Interviewer: What chemical problem does this site pose?

Designer: The target is a putative universal stress family protein, possibly just one domain of it. Aromatic and aliphatic side chains lie beside acids and histidines here, so our nanobody has to cover greasy surface without stranding polar groups. All structures and outcomes come from comparing computed models, and none is measured.

Interviewer: We start from these sequences, numbered straight along each chain rather than by an antibody scheme.

Target: MYTNIIVPVVFDHGERSAQSLKVAQQLLEEGGKITLLHVMEEVPSYATTYLPEGLKEQHTKDALNGLKEMAAGVKATCEFAIVHGHAYTSILEYSKTHDADCIVIASHKPGFEDYFLGSTAARVVRHAKCGVHILR

Nanobody: QVQLQESGGGLVQAGGSLRLSCAGSGRTDILFLRAWFRQAPGKEREFVSSIYLEDDFTVYRDSVKGRFTIARDNAANAVYLQMNSLKPEDTAVYYCAAMEYENDRIYWGQGTQVTVSS

Predicted starting complex, target first:
Amino acid sequence: MYTNIIVPVVFDHGERSAQSLKVAQQLLEEGGKITLLHVMEEVPSYATTYLPEGLKEQHTKDALNGLKEMAAGVKATCEFAIVHGHAYTSILEYSKTHDADCIVIASHKPGFEDYFLGSTAARVVRHAKCGVHILR
Amino acid sequence: QVQLQESGGGLVQAGGSLRLSCAGSGRTDILFLRAWFRQAPGKEREFVSSIYLEDDFTVYRDSVKGRFTIARDNAANAVYLQMNSLKPEDTAVYYCAAMEYENDRIYWGQGTQVTVSS
């Protein structure tokens, strides 16, 4: 049904990522692609003066390798992206600039009920210009 | 908002091992990074190791890489520094630290003395 699916992921022991990737593969037309997207928040300026140089680059490379590991066994064409910024705005901007026709996003596990949408998922649903598939 | 308490320091012979602990209390859910720093007499405080809380990404000062290991225990809200193959130049006051995205605030513990005798 879709040809260009964005799957936002977090590094949380992999179970939610596996579910999102499974759903994205089921929604993907033959010859389509899936992009695993991880949004890293920017390290605040005050913190950078205490930390070693090159930490952001090292962390980005490590995260990119983590995305590739999550996609092990996925048969569809996969691409991998790390972006720095705020979660929902980065997801929306990435999907727009890369012409995504679907976003498959997991609901965050908040301290409330399991059925409650996390703030990122809710904001993506509200503002996306493409299809959104939400996992609970 | 966040309070940190170190423990585990002491006197040890060169080649020995120590494990430092840093217990956190308060609003620890706002933190993105936990770290260890140290300060030897007459020197500036220096970075030792850090762990990024979202994905457990770790960084070490070159001089301790392979000898020190940072780890965390979320259930205990604690961070550890396992220090092996200790050298006299590792002698310092060790501080745990924590950083948050908002409020431009770094939280420091009180420090724990590590003394490595030759």
């Amino acid at each position: 049904m879709y040809t260009n699916i964005i799957v936002p992921v977090v590094f949380d022991h992999g179970e939610r990522s596996a579910q999102s990737l499974k759903v994205a593969q089921q929604l993907l037309e033959e010859g389509g692609k899936i992009t695993l997207l991880h949004v890293m928040e920017e390290v605040p300026s005050y913190a950078t003066t205490y930390l070693p140089e090159g930490l952001k680059e090292q962390h980005t490379k490590d995260a990119l390798n983590g995305l590739k590991e999550m996609a092990a066994g996925v048969k569809a064409t996969c691409e991998f992206a790390i972006v720095h910024g705020h979660a929902y705005t980065s997801i929306l901007e990435y999907s727009k600039t890369h012409d995504a026709d679907c976003i498959v996003i997991a609901s965050h596990k908040p301290g409330f009920e399991d059925y409650f949408l996390g703030s990122t998922a809710a904001r993506v649903v509200r503002h996306a210009k493409c299809g959104v598939h939400i996992l609970r | 908002q966040v309070q940190l308490q170190e423990s585990g320091g002491g006197l040890v012979q060169a080649g020995g091992s120590l494990r430092l602990s840093c217990a956190g209390s308060g609003r620890t859910d706002i933190l993105f990074l936990r770290a260890w720093f140290r300060q030897a007499p007459g020197k500036e405080r220096e970075f030792v190791s850090s762990i990024y809380l979202e994905d457990d990404f770790t960084v070490y000062r070159d001089s301790v890489k392979g000898r020190f290991t940072i780890a965390r225990d979320n259930a205990a809200n604690a961070v550890y520094l396992q220090m092996n193959s200790l050298k006299p130049e590792d002698t310092a006051v060790y501080y745990c630290a924590a950083m948050e995205y908002e409020n431009d605030r770094i939280y420091w513990g009180q420090g724990t003395q590590v003394t490595v005798s030759s």

In the nanobody's CDR2, Y52 rests against the target's H59, while E54 only grazes the target's V10, F11 and H38. Would you keep the Y52L+E54Y variant or drop it?

Designer: Drop it; predicted binding suffers. L52 hardly reaches the target's V43 and H59. Y54 lies against the target's E41 and hydrogen-bonds to its backbone, and the binder's Y101 also bonds to E41. Those gains may not repay the lost ring at 52, but the two substitutions can't be separated.

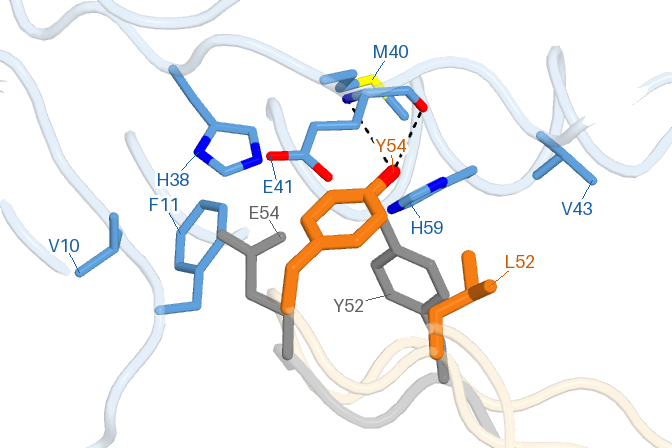
Y52L+E54Y near the target's F11, E41, V43 and H59, with old side chains gray, new ones orange and target residues blue. In every panel, a dashed line is a polar contact in that particular model; only those that persist from model to model count as bonds in the text.

Interviewer: Back to Y52 and its contact with the target's H59. Gain, loss or no change from Y52F?

Designer: A predicted gain, and this becomes the parent. F52 touches the target's V43 and L55 as well as H59. The binder's V59 picks up the target's P52, while its F57 lets go of L55. Without the hydroxyl, the ring probably settles more easily among nonpolar neighbours.

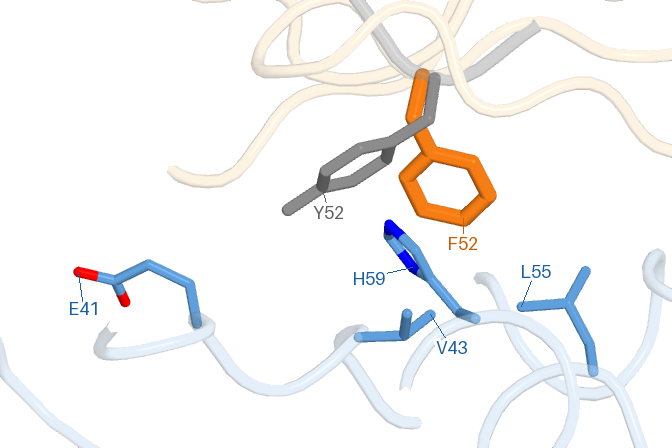
Y52F with the target's V43, L55 and H59.

Interviewer: So F52 sits against the target's V43, L55 and H59. Does F52E impair binding?

Designer: Yes, predicted binding is severely impaired, and the model can't place the binder reliably. I infer that a carboxylate is a poor replacement for a ring beside valine and leucine.

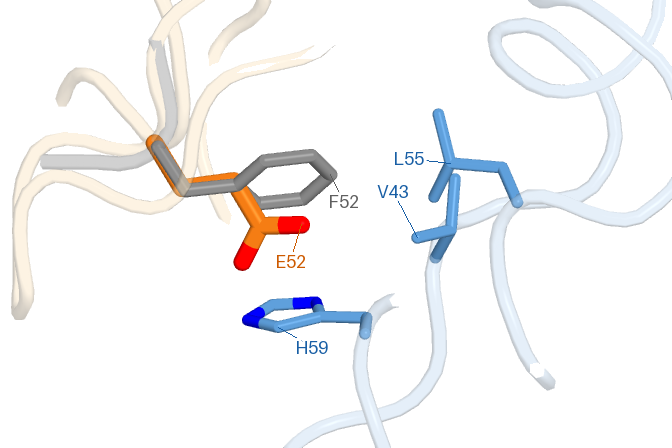
F52E laid onto the parent's pose, beside the target's V43, L55 and H59.

Interviewer: L33 in CDR1 leans on the target's L51. Would you expect L33V+F52V, which also replaces that ring, to destabilise the complex?

Designer: Yes, it is likely much less stable, and no dependable pose emerges. Both valines are hydrophobic but may be too short to reach their partners. Either could be responsible.

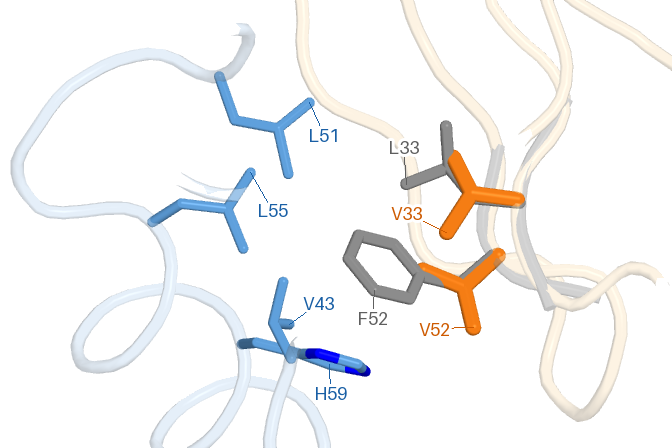
L33V+F52V overlaid on the parent's pose, with the target's V43, L51, L55 and H59.

Interviewer: In CDR3, Y101 lies against the target's E41 and P44. Keep Y101F or drop it?

Designer: Either way; predicted binding hardly shifts, so the parent keeps its tyrosine. F101 touches the same residues, which suggests that the ring makes the contact and the hydroxyl adds little.

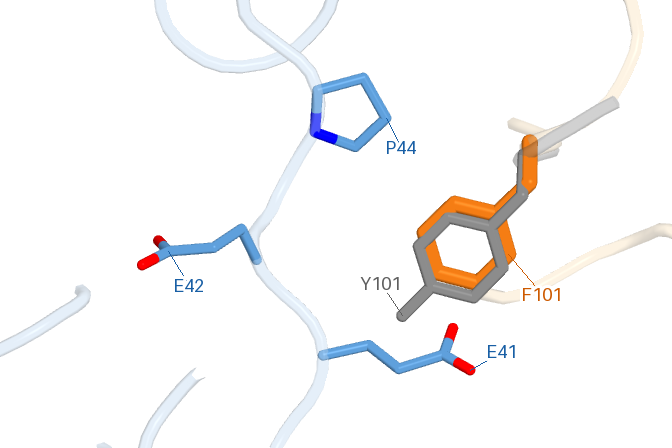
Y101F by the target's E41, E42 and P44.

Interviewer: F52R+D56E replaces the ring on the target's V43, L55 and H59, along with a CDR2 aspartate that has no stable contact. Gain, loss or no change?

Designer: A large predicted loss. The binder's placement becomes uncertain, so there are no new contacts to interpret. Losing the ring, adding a positive charge or lengthening the acid could each contribute.

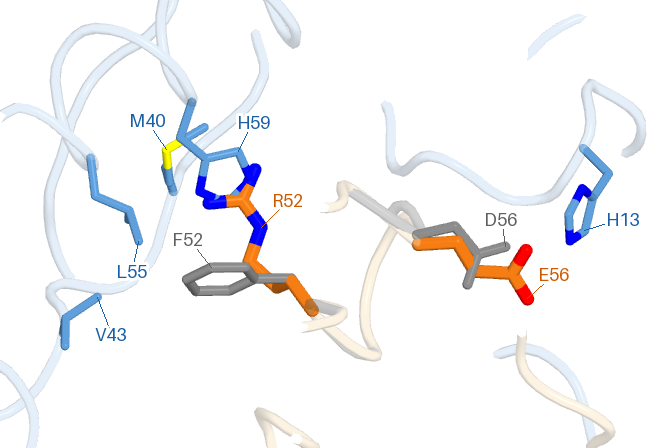
F52R+D56E set on the parent's pose, near the target's H13, V43, L55 and H59.

Interviewer: E100 in CDR3 hydrogen-bonds through its backbone to the target's Y46. Does E100K impair binding?

Designer: No, predicted binding is left about intact, and the parent stays as it is. K100 makes the same bond, although the binder's R105 loses its own backbone bond to Y46. A main-chain contact plausibly explains why reversing the charge matters so little.

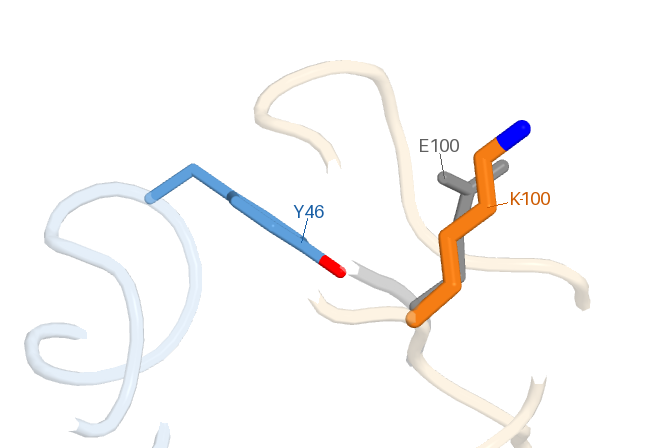
E100K next to the target's Y46.

Interviewer: Return to L33, which meets the target's L51. Would you expect L33F to destabilise the complex?

Designer: Yes, the prediction is much worse. Despite its size, F33 holds no lasting contact with the target, and the binder's M99 comes away from the target's Y50. The space probably suits a flexible, branched chain better than a broad ring.

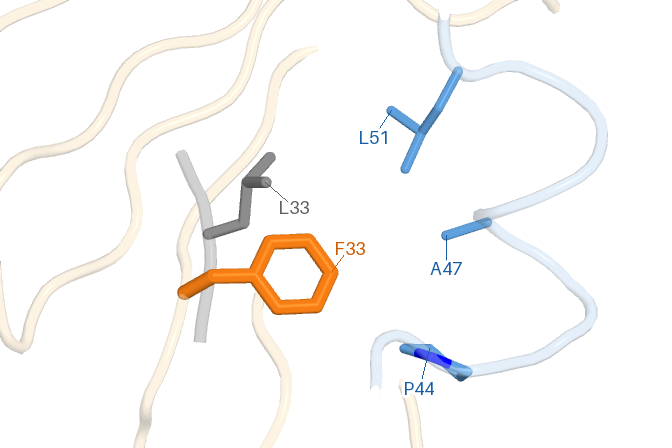
L33F among the target's P44, A47 and L51.

Interviewer: F32 in CDR1 covers the target's V43 and P44, and D104 in CDR3 touches the target's Y46. Keep or drop F32L+D104E?

Designer: Drop it; modelled binding weakens. E104 still touches Y46 and the binder's F57 regains the target's L55, but L32 only brushes V43 and P44. The missing ring is the likelier cause, though neither substitution is tested alone.

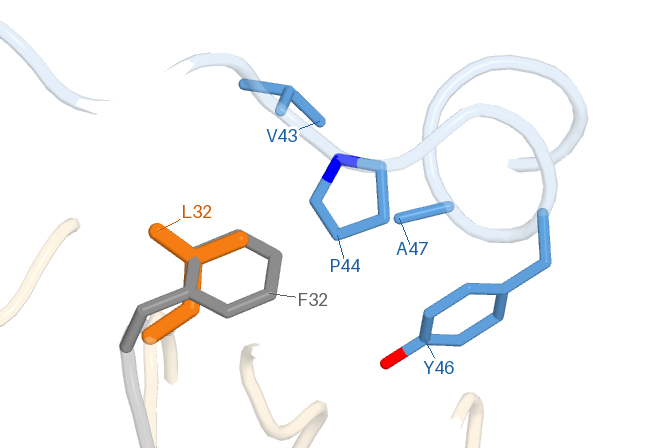
F32L with the target's V43, P44, Y46 and A47.

Interviewer: D55 in CDR2 touches the target's F11 and H59 and hydrogen-bonds to that histidine. F52 still sits on the target's V43, L55 and H59. Gain, loss or no change from F52R+D55G?

Designer: A predicted gain, and this is the new parent. R52 lies along the target's M40 and H59, and G55 forms a backbone-to-backbone hydrogen bond with the target's F11. The binder's E54 now presses on V10 and F11 and bonds to the F11 backbone. In exchange, the binder's F32 leaves the target's V43, and its F57 leaves Q58 and H59.

Glycine may let the loop bend closer to the target. Arginine at 52 fares badly alongside D56E, so its effect seems to depend on its neighbours, and neither substitution earns the credit alone.

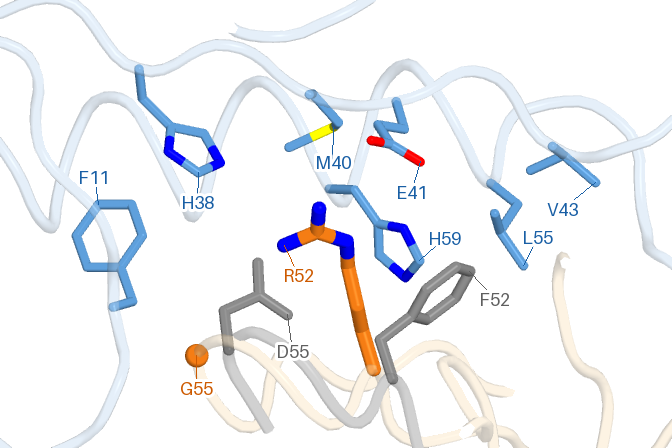
F52R+D55G with the target's F11, M40, V43, L55 and H59.

Interviewer: S50 in CDR2 only skims the target's L55. Does S50N impair binding?

Designer: Yes, heavily in the prediction, which finds no reliable pose. So faint a contact doesn't explain that. Perhaps there is no room for a larger polar group.

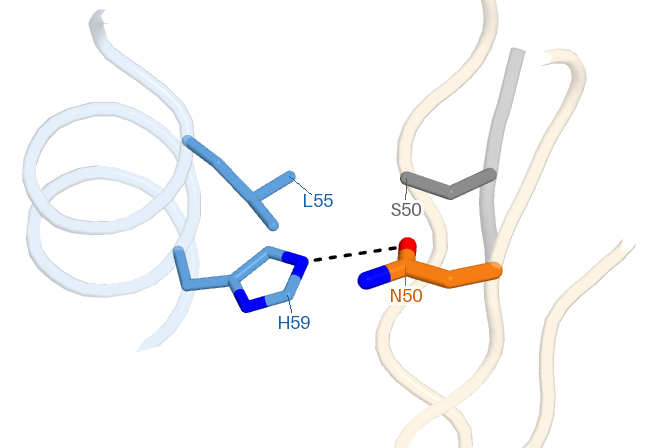
S50N near the target's L55 and H59.

Interviewer: E54 now touches the target's V10 and F11 and bonds to the F11 backbone. Would you expect E54T to destabilise the complex?

Designer: Yes, it is likely far less stable. T54 keeps V10 and makes a main-chain bond with F11, but the pose shifts. The binder's G55 loses its bond to F11, and its V59 and M99 leave the target's Q58 and Y50. New contacts from the binder's F32 and R52 to the target's E41, and from F57 to H59, don't compensate. Glutamate's reach and hydrogen bond may hold the loop in register.

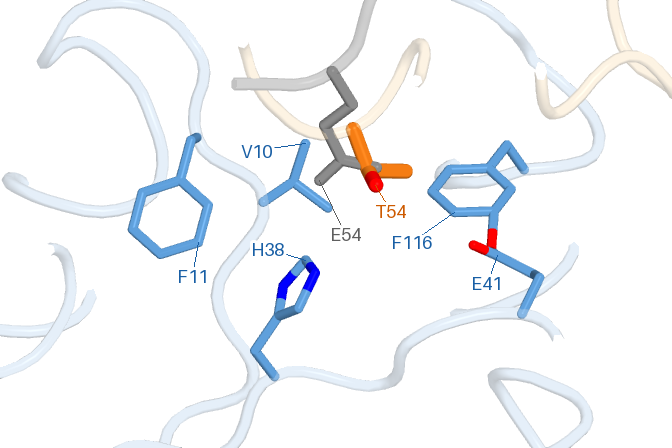
E54T beside the target's V10, F11, H38 and E41.

Interviewer: E54F puts a ring in place of that same glutamate on the target's V10 and F11. Keep it or drop it?

Designer: Drop it; predicted binding suffers badly. F54 lands on the target's E113 instead. Again the binder's G55 loses F11, and its Y101 leaves the target's E41. R52 bonds to the E41 backbone and F57 reaches the target's M40 and H59, to no avail. Hydrophobic bulk apparently can't replace glutamate's fit and bonding.

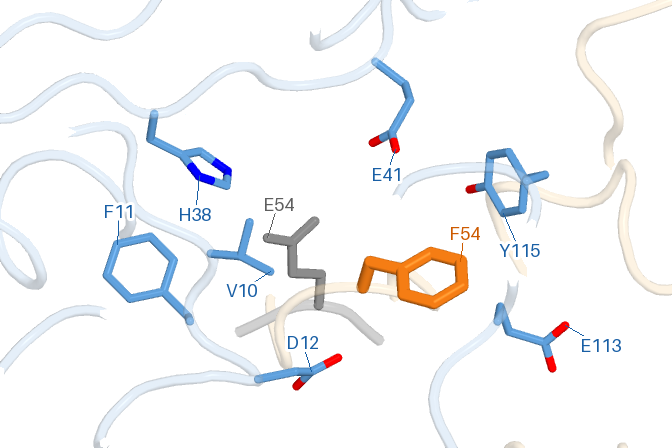
E54F with the target's V10, F11, E41 and E113.

Interviewer: Back at S50, with its light touch on the target's L55, is S50R a gain, a loss or no change?

Designer: A large predicted loss, with no trustworthy placement of the binder. Both asparagine and arginine outsize serine, so crowding is a reasonable guess, though no contacts confirm it.

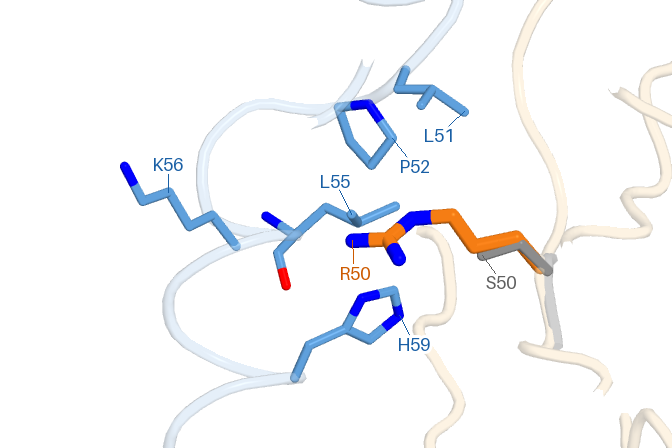
S50R superimposed on the parent's pose, near the target's L51, P52, L55 and H59.

Interviewer: R52 runs along the target's M40 and H59. Does R52H impair binding?

Designer: Yes, predicted binding is impaired. H52 keeps H59 but loses M40. In this arrangement of the loop, arginine's length probably lets it span both.

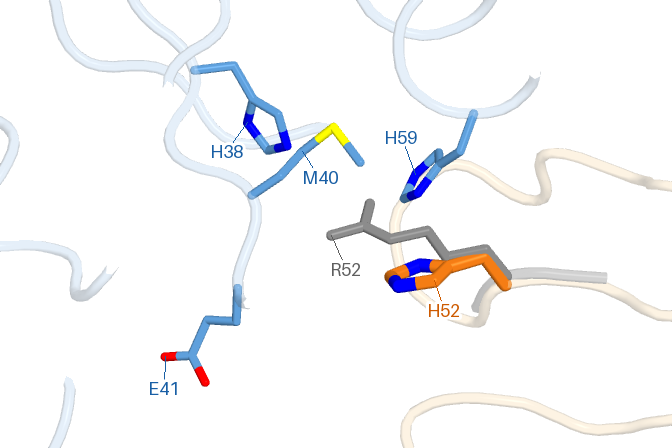
R52H with the target's H38, M40, E41 and H59.

Interviewer: E54 holds the target's V10 and F11, while F57 in CDR2 now rests on the target's F11, D62 and A63. Would you expect E54S+F57K to destabilise the complex?

Designer: Yes, it is likely much less stable, and the model settles on no convincing pose. Lysine might in principle pair with D62, but the variant removes both a packing ring and a glutamate whose other replacements in this parent fare poorly. I can't apportion the loss.

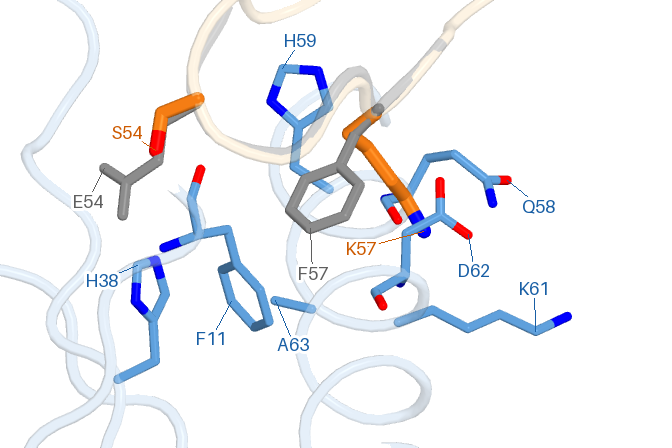
E54S+F57K placed on the parent's pose, with the target's F11, H59, D62 and A63.

Interviewer: Which design comes out best overall?

Designer: The one carrying Y52R+D55G relative to the start, reached by way of Y52F. It is predicted to bind better than the starting nanobody, and its interface is modelled with confidence.

Its sequence is: QVQLQESGGGLVQAGGSLRLSCAGSGRTDILFLRAWFRQAPGKEREFVSSIRLEGDFTVYRDSVKGRFTIARDNAANAVYLQMNSLKPEDTAVYYCAAMEYENDRIYWGQGTQVTVSS

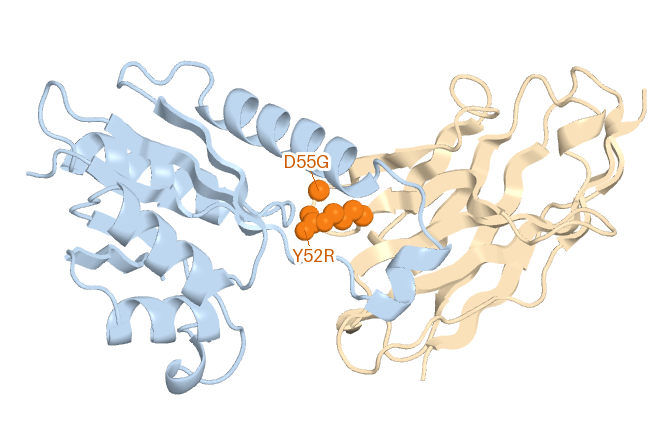
The whole final complex, with the target pale blue, the binder pale orange and the side chains that differ from the start as orange spheres.

Interviewer: What does this target want from a binder?

Designer: The predictions favor hydrophobic cover over the target's stretch from P44 to P52. The binder's F32 and Y101 meet P44, its L33, F47 and M99 meet L51, and its F37, M99, I106 and W108 gather around Y50, though most of those positions go unvaried. Leucine is preferred to phenylalanine at binder position 33, and a ring probably helps at 32. Either phenylalanine or tyrosine serves at 101, and position 100, which bonds through its backbone, accepts either charge.

They also favor a CDR2 fitted closely to the target's F11. That means glutamate at binder position 54, glycine at 55 paired with a long arginine at 52, and probably the ring at 57, with D56 bonding to the target's H13. While 55 is still aspartate, phenylalanine does best at 52. The things to avoid are an acid at 52, larger side chains at 50, a ring at 33, and trading away the glutamate at 54 once it engages the target's F11.